# Changing a nanobody against a plasmid stabilization protein

The target was a plasmid stabilization protein from Actinomycetota, possibly one domain of a larger protein. The site combined a short strand with the helical surface following it, and the binder was a 123-residue nanobody (VHH).

Target sequence: MSEPGEGYRLVMARSAARALATVPEKVATAVYEFVTGPLPENPRRVGKPLDPPLAPACSARRGTYRVLYLINDANRTVEVTAISHRADAYRSSS

Starting nanobody: EVQVVESGGGLVQPGGSLRLSCAASGFTYDADSVVIAWYRQAPGNQHERVAIILAKGATSYPDSVKGRFTISRDNAKNTGYLQMNSLKSEDTAVYYCARQVLGGENGRLKTYWGQGTQVTVSS

Modelled complex:
């Protein structure tokens, strides 16, 4: 059964999936619920585009963590590329 | 072939308890990449997620079942469980187990569903 109302299909970089296993448990559940619900539903509402050199990536803050993602309108996908604590959100995205 | 099979459903009186099981076979992904979730669907309603458990044991529940339902997992047996206590007539539904692989083939979220098991709470 797929969830109704999804605007985009979720794609997770393997590194982002692994990062989910390394964050604190409360953060892990919050991030999981975000990336499987609100993010693919409306990725432009829930975050903002980043400036170069990280453009065209977007960032969404959920509490003490940030989710970096790429929107592909042609394929209707949103790819989560990094998950990190807010203080270090931009260090390991490359 | 991956198979996900639920069991443990049935008829129970209000206030009663049931324990659902979710066994998987043919599953080649590491337990560390798998989320186990339980969903339910009553006639005429959309499905509702009632529990999740992440690979390292973090759990989440909606308010409608929090405090009454407990999800757990036994990774050695490739099995998830949903303990349902203090059941109410509102809990009557078909319950589905889902196993979700994060960062799988081509990065896509891959979900494997069971066939569902009926839970009926009736006086």
């Amino acid at each position: 059964m797929s969830e109704p109302g999804e605007g985009y299909r979720l794609v997770m970089a393997r590194s982002a999936a692994r990062a989910l296993a390394t964050v604190p448990e409360k953060v892990a559940t919050a991030v999981y619920e975000f990336v499987t619900g609100p993010l693919p539903e409306n990725p432009r509402r829930v975050g903002k585009p980043l400036d170069p050199p990280l453009a065209p990536a977007c960032s969404a803050r959920r509490g003490t963590y940030r989710v970096l993602y790429l929107i592909n309108d042609a394929n209707r996908t949103v790819e989560v590329t990094a998950i990190s604590h807010r203080a270090d959100a931009y260090r390991s995205s490359s | 072939e991956v198979q996900v099979v639920e069991s443990g459903g049935g008829l129970v009186q209000p206030g009663g308890s049931l324990r659902l099981s979710c066994a998987a076979s043919g599953f080649t992904y590491d337990a560390d990449s798998v989320v186990i979730a339980w969903y339910r669907q009553a006639p005429g309603n959309q499905h509702e997620r009632v529990a999740i458990i992440l690979a390292k044991g973090a759990t989440s529940y909606p308010d409608s079942v929090k405090g009454r339902f407990t999800i757990s997992r036994d990774n050695a047996k490739n099995t998830g469980y949903l303990q349902m206590n203090s059941l109410k007539s509102e809990d009557t539904a078909v319950y589905y187990c889902a196993r979700q692989v994060l960062g799988g083939e081509n990065g896509r979220l891959k979900t494997y569903w069971g066939q569902g098991t009926q839970v009926t709470v009736s006086s």

All structures and binding outcomes here were computed, and none was measured in an experiment. Numbering runs sequentially along each chain rather than following an antibody scheme. Each variant was made from the best design at that point, called the parent.

## Leu109Met

Leu109 in CDR3 rested against the target's Leu10. With methionine there, predicted association was on par with the parent's, so leucine stayed. Met109 kept the Leu10 contact, while framework Trp113 lost its contact with the target's Met1. One flexible hydrophobic side chain probably stood in for another.

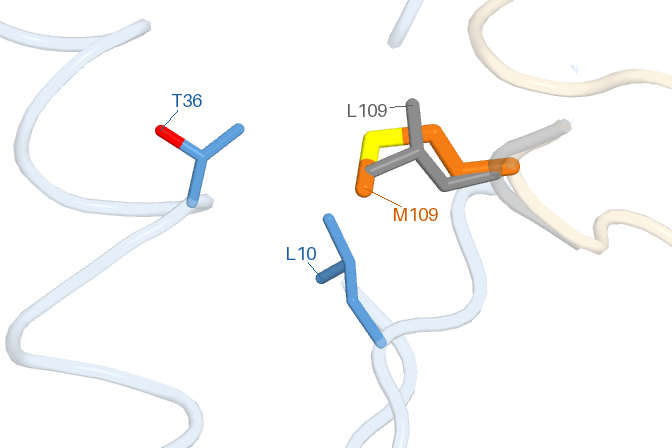
Leu109Met beside target Leu10 and Thr36, with the old side chain in gray, the new one in orange and target residues in blue. In every panel, a dashed line is a polar contact in that particular model; some don't hold up in repeat predictions, and the text doesn't count them.

## Asn106Asp

Asn106 in CDR3 only grazed the target's Val11. The Asn106Asp variant was modelled to bind about as strongly as the parent and was not kept. Aspartate grazed Val11 too, suggesting that the added charge had little to interact with. The binder's Leu109 and Trp113 lost their contacts with target Leu10 and Met1, at no evident cost.

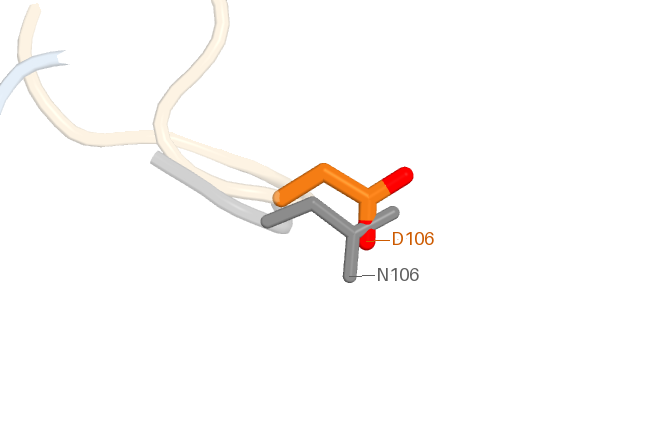
The binder's Asn106Asp change in close-up.

## Ala58Asn

Ala58 in CDR2 sat against the target's Glu25. Changing it to asparagine severely impaired predicted binding, and alanine stayed. The variant could not be placed reliably on the target, so there were no new contacts to interpret. A larger, polar side chain may not have fitted so close to the helix.

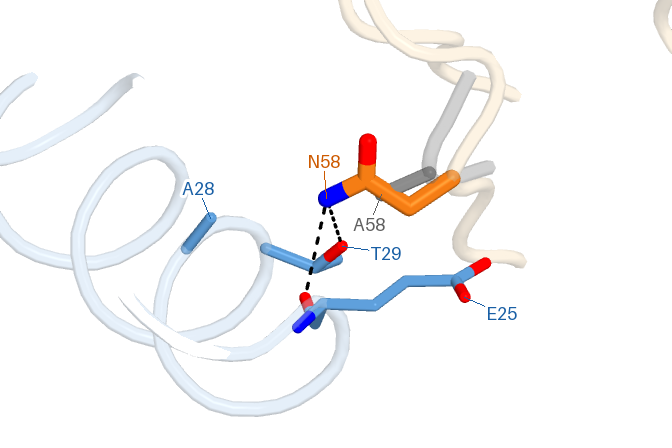
Ala58Asn with target Glu25, Ala28 and Thr29.

## Ser33Phe

Ser33 in CDR1 had no consistent contact with the target. The Ser33Phe variant was a stronger predicted binder and became the parent.

The new ring lay against the target's Arg14, Ala17 and Arg18, and the binder's Leu109 gained a contact with target Met12. Although arginine is charged, its hydrocarbon stem and flat guanidinium group both pack well against aromatic rings. Phenylalanine probably covered a surface that serine had been too short to reach.

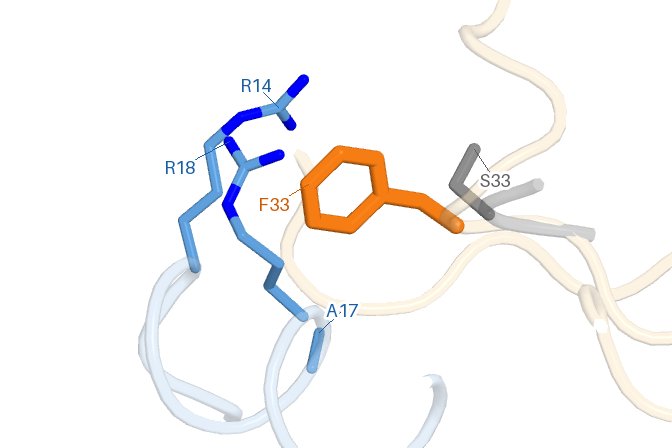
Ser33Phe with target Arg14, Ala17 and Arg18.

## Gly103Lys

Gly103 in CDR3 lightly brushed the target's Met12, Arg14 and Ala17. The binder bearing lysine there was predicted to engage less tightly than the parent, so glycine stayed.

Lys103 hydrogen-bonded to the Met12 backbone and leaned on Arg14, but the binder's Leu102 and Leu109 both lost their packing against Met12. That loss, perhaps with the cost of a positive charge beside arginine, seemed to outweigh the new bond.

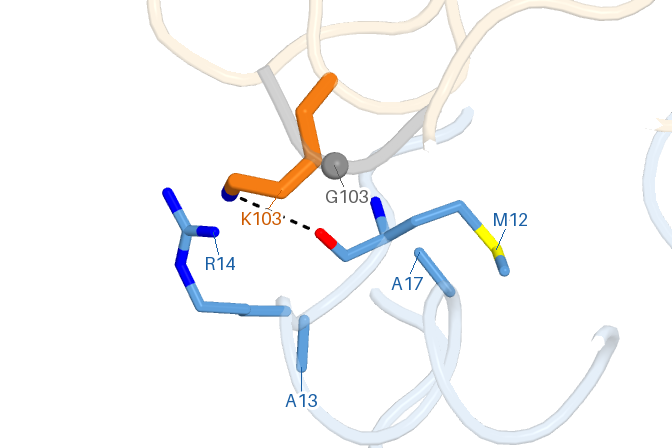
Gly103Lys with target Met12, Ala13, Arg14 and Ala17.

## Leu54Lys

Leu54 in CDR2 nestled among the target's Ala28, Thr29 and Tyr32. For the binder carrying Leu54Lys, computed association was strongly disfavored, and the change was dropped. No dependable binding pose emerged. A likely explanation is that lysine brought a charge into a largely nonpolar patch and lacked leucine's compact, branched shape.

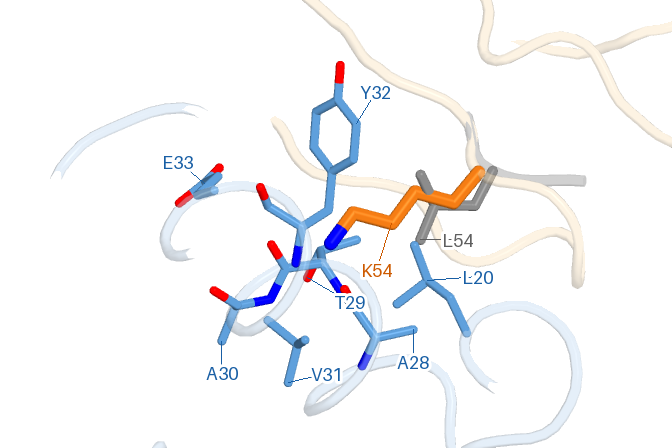
Leu54Lys laid onto the parent's pose, with nearby target residues including Ala28, Thr29 and Tyr32.

## Phe33Tyr

The binder's Phe33 covered target Arg14, Ala17 and Arg18. In the prediction, the tyrosine variant seemed to bind about as strongly as the parent, so phenylalanine stayed. Tyr33 touched the same residues. The ring was probably what mattered, with the hydroxyl adding little.

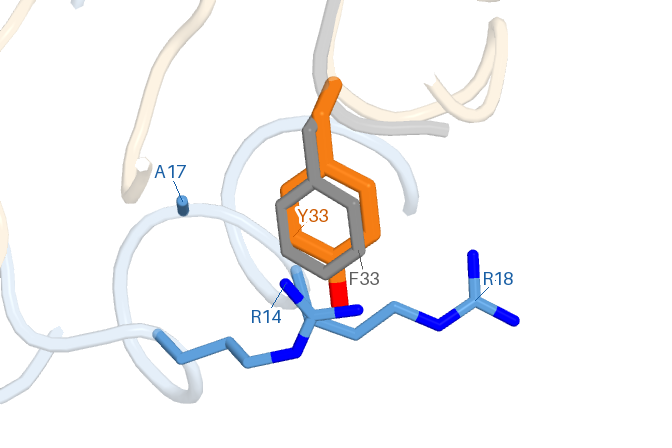
Phe33Tyr with target Arg14, Ala17 and Arg18.

## Ile52Phe

Ile52 in CDR2 touched the target's Tyr32. Replacing it with phenylalanine improved predicted binding, and the change was carried forward alongside Ser33Phe.

Phe52 kept the Tyr32 contact and also reached target Thr29 and Glu33. Elsewhere, the binder's Leu109 picked up target Val11, while framework Arg49 lost a salt bridge to Glu33. Broader coverage of the helix plausibly more than repaid that loss, since exposed salt bridges often contribute little in water.

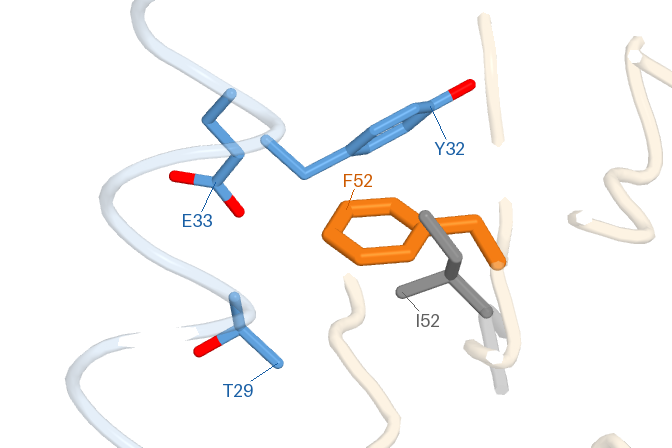
Ile52Phe with target Thr29, Tyr32 and Glu33.

## Arg108Gln

Arg108 in CDR3 lay near the target's Arg9, putting like charges together. The Arg108Gln variant was essentially no different from the parent in predicted binding and was not kept. Glutamine removed the pairing and only skimmed target Val11. Any repulsion had probably been weak, as long surface side chains can turn away from each other.

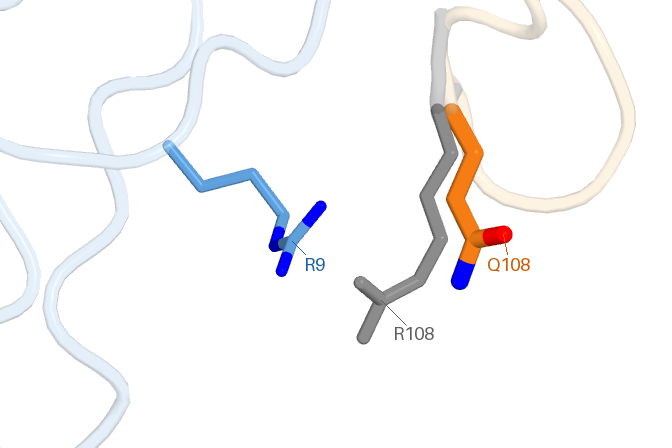
Arg108Gln with target Arg9.

## Lys110Pro

Lys110 in CDR3 made no lasting contact with the target. The binder bearing Lys110Pro was predicted to engage more tightly than the parent and replaced it.

Proline made no lasting contact either, so the contacts did not explain the gain. Its ring restricts the backbone and might have steadied CDR3 in a useful shape, but that remained a guess.

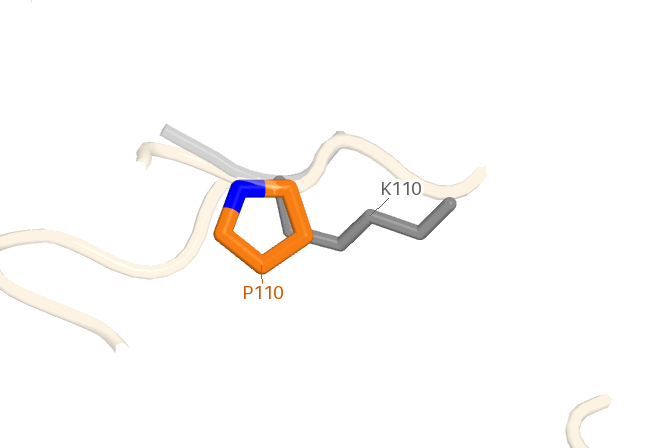
The binder's Lys110Pro change in close-up.

## Lys56Gln

Lys56 in CDR2 leaned on the target's Ala21. With glutamine in its place, modelled association was on par with the parent's, and lysine stayed. Gln56 held the Ala21 contact and added a hydrogen bond to the backbone of target Leu20. That bond may simply have replaced equally good ones with water.

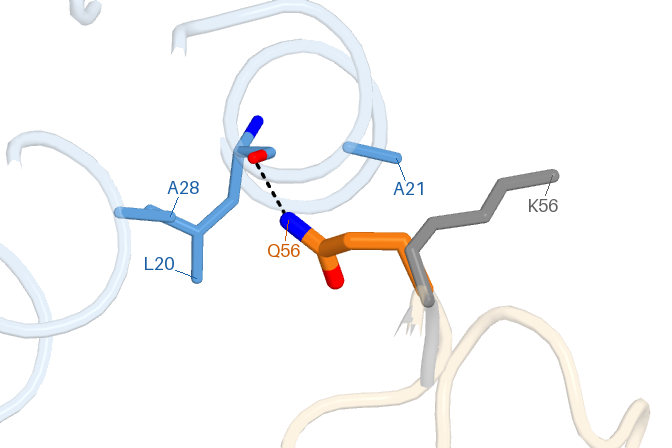
Lys56Gln with target Leu20, Ala21 and Ala28.

## Leu54Phe

The binder's Leu54 still sat among target Ala28, Thr29 and Tyr32. The Leu54Phe variant was computed to bind less strongly than the parent and was set aside.

Phe54 kept Ala28 and Tyr32 but traded Thr29 for target Leu20. The binder's Arg49 and Leu102 gained contacts with Tyr32, while its Lys56 came off target Ala21. This reshuffling suggested that the ring was too bulky to fit without shifting the interface.

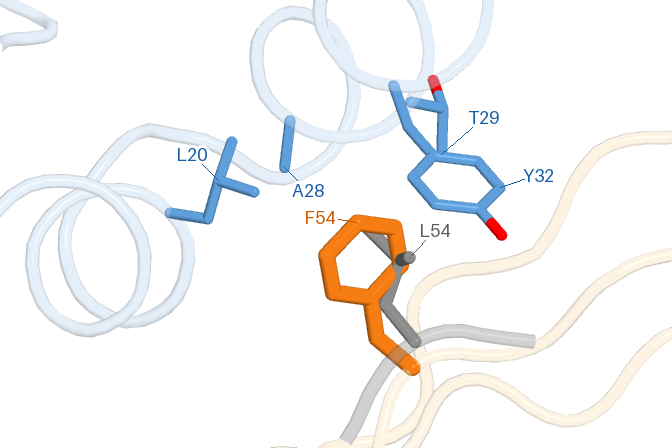
Leu54Phe with target Leu20, Ala28, Thr29 and Tyr32.

## Gly107Phe

Gly107 in CDR3 formed a backbone-to-backbone hydrogen bond with the target's Met12. Changing it to phenylalanine impaired predicted binding, so glycine stayed. Phe107 rested on target Val11, and the hydrogen bond was gone. Glycine probably allowed a close approach or a backbone angle that phenylalanine could not match.

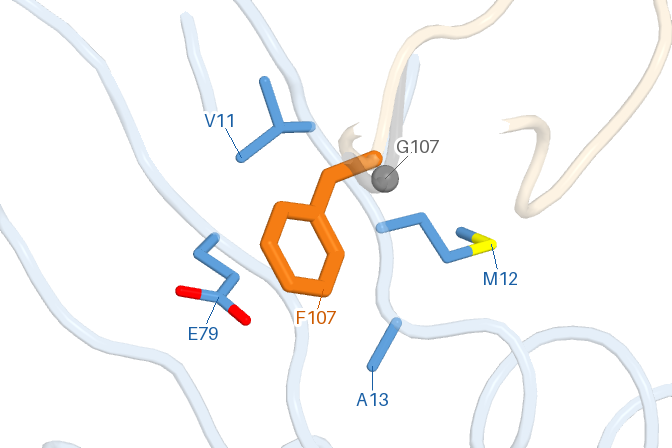
Gly107Phe with target Val11, Met12, Ala13 and Glu79.

## Leu109Gln

In this parent, Leu109 lay across the target's Leu10, Val11 and Met12. The Leu109Gln variant was about level with the parent in predicted binding and was not adopted.

Gln109 still touched Val11 and Met12, and it hydrogen-bonded to the Met12 backbone, while the binder's Gly107 lost its own bond there. The binder's Gln100 and Leu102 also gained packing against target Tyr32. These gains may have offset the losses, which would explain why losing the Gly107 bond was tolerated here.

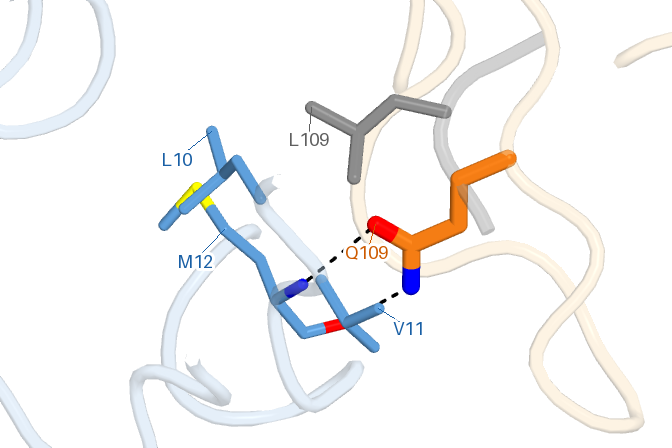
Leu109Gln with target Leu10, Val11 and Met12.

## Leu54Trp

This change put tryptophan where the binder's Leu54 met target Ala28, Thr29 and Tyr32. The variant was predicted to engage far less tightly than the parent and was discarded. Its position on the target was too uncertain to assign contacts. Together with Leu54Phe, the result suggested a size limit that hydrophobicity could not make up for.

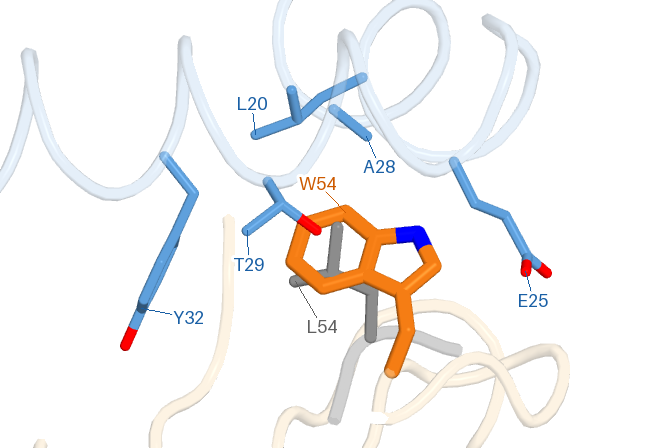
Leu54Trp laid onto the parent's pose, with target Leu20, Glu25, Ala28, Thr29 and Tyr32.

## Phe52Ile

The binder's Phe52 spanned target Thr29, Tyr32 and Glu33, and this change restored the original isoleucine. Predicted association was disfavored relative to the parent, so phenylalanine stayed.

Ile52 touched only Tyr32, and the salt bridge from binder Arg49 to target Glu33 returned. This mirrored Ile52Phe, now with Pro110 present, and supported the idea that the ring's packing was worth more than the salt bridge.

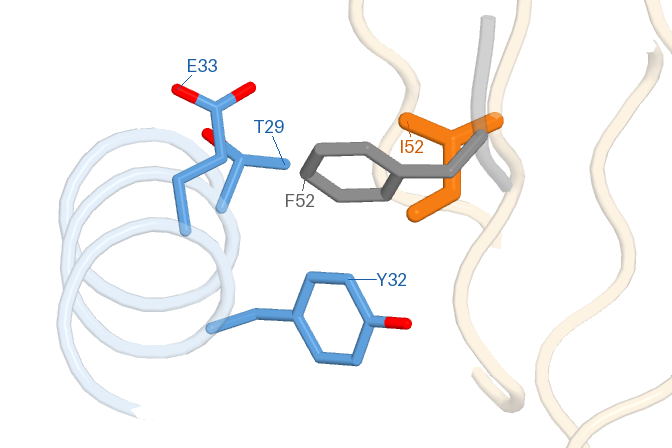
Phe52Ile with target Thr29, Tyr32 and Glu33.

## Ser60Asp

Ser60 in CDR2 touched the target's Thr29 and hydrogen-bonded to its Glu33. The Ser60Asp variant was modelled to bind about as strongly as the parent, and serine stayed. Asp60 kept the Thr29 contact but lost the bond and placed a negative charge near Glu33. The contacts did not explain why this was tolerated, though exposure to water might have softened both effects.

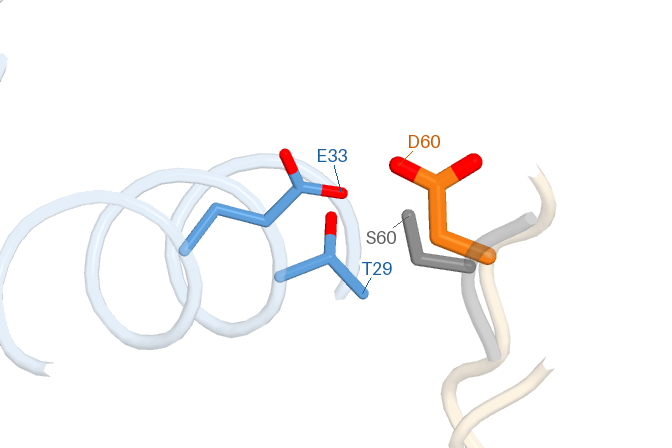
Ser60Asp with target Thr29 and Glu33.

## The design carrying Ser33Phe, Ile52Phe and Lys110Pro

The best design overall carried one change in each CDR. It was predicted to bind far better than the starting nanobody, with a confidently modelled interface.

Final sequence: EVQVVESGGGLVQPGGSLRLSCAASGFTYDADFVVIAWYRQAPGNQHERVAFILAKGATSYPDSVKGRFTISRDNAKNTGYLQMNSLKSEDTAVYYCARQVLGGENGRLPTYWGQGTQVTVSS

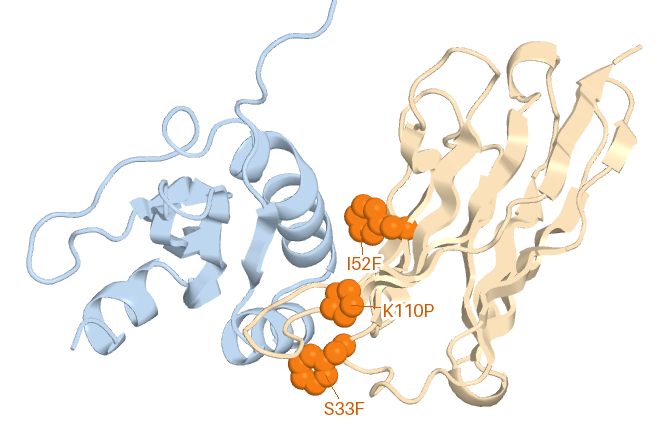
The whole final complex, with the target in pale blue, the binder in pale orange and the side chains of Phe33, Phe52 and Pro110 as orange spheres.

## What this target wants from a binder

On the helical surface, the predictions favored hydrophobic side chains matched to the available space. That meant an aromatic ring at binder position 33, either phenylalanine or tyrosine, over target Arg14, Ala17 and Arg18. It also meant phenylalanine at 52 and leucine at 54 around target Tyr32, and a small alanine at 58 beside target Glu25. The binder's Val35 and Gln100 also contacted Tyr32, and its Arg49 hydrogen-bonded to target Thr36, but none of these was varied.

Along the strand, the predictions favored a CDR3 that packed against target Met12 and hydrogen-bonded to its backbone. Glycine was preferred to the replacements tried at binder positions 103 and 107, whose backbones bonded to target Arg14 and Met12 respectively. Proline was preferred to lysine at 110, for reasons the contacts did not reveal. Positions 56, 60, 106, 108 and 109 tolerated the changes tried without benefiting.

The changes to avoid, according to the predictions, were lysine or an aromatic ring at binder position 54, asparagine at 58, lysine at 103 and phenylalanine at 107, along with giving up the ring at 52.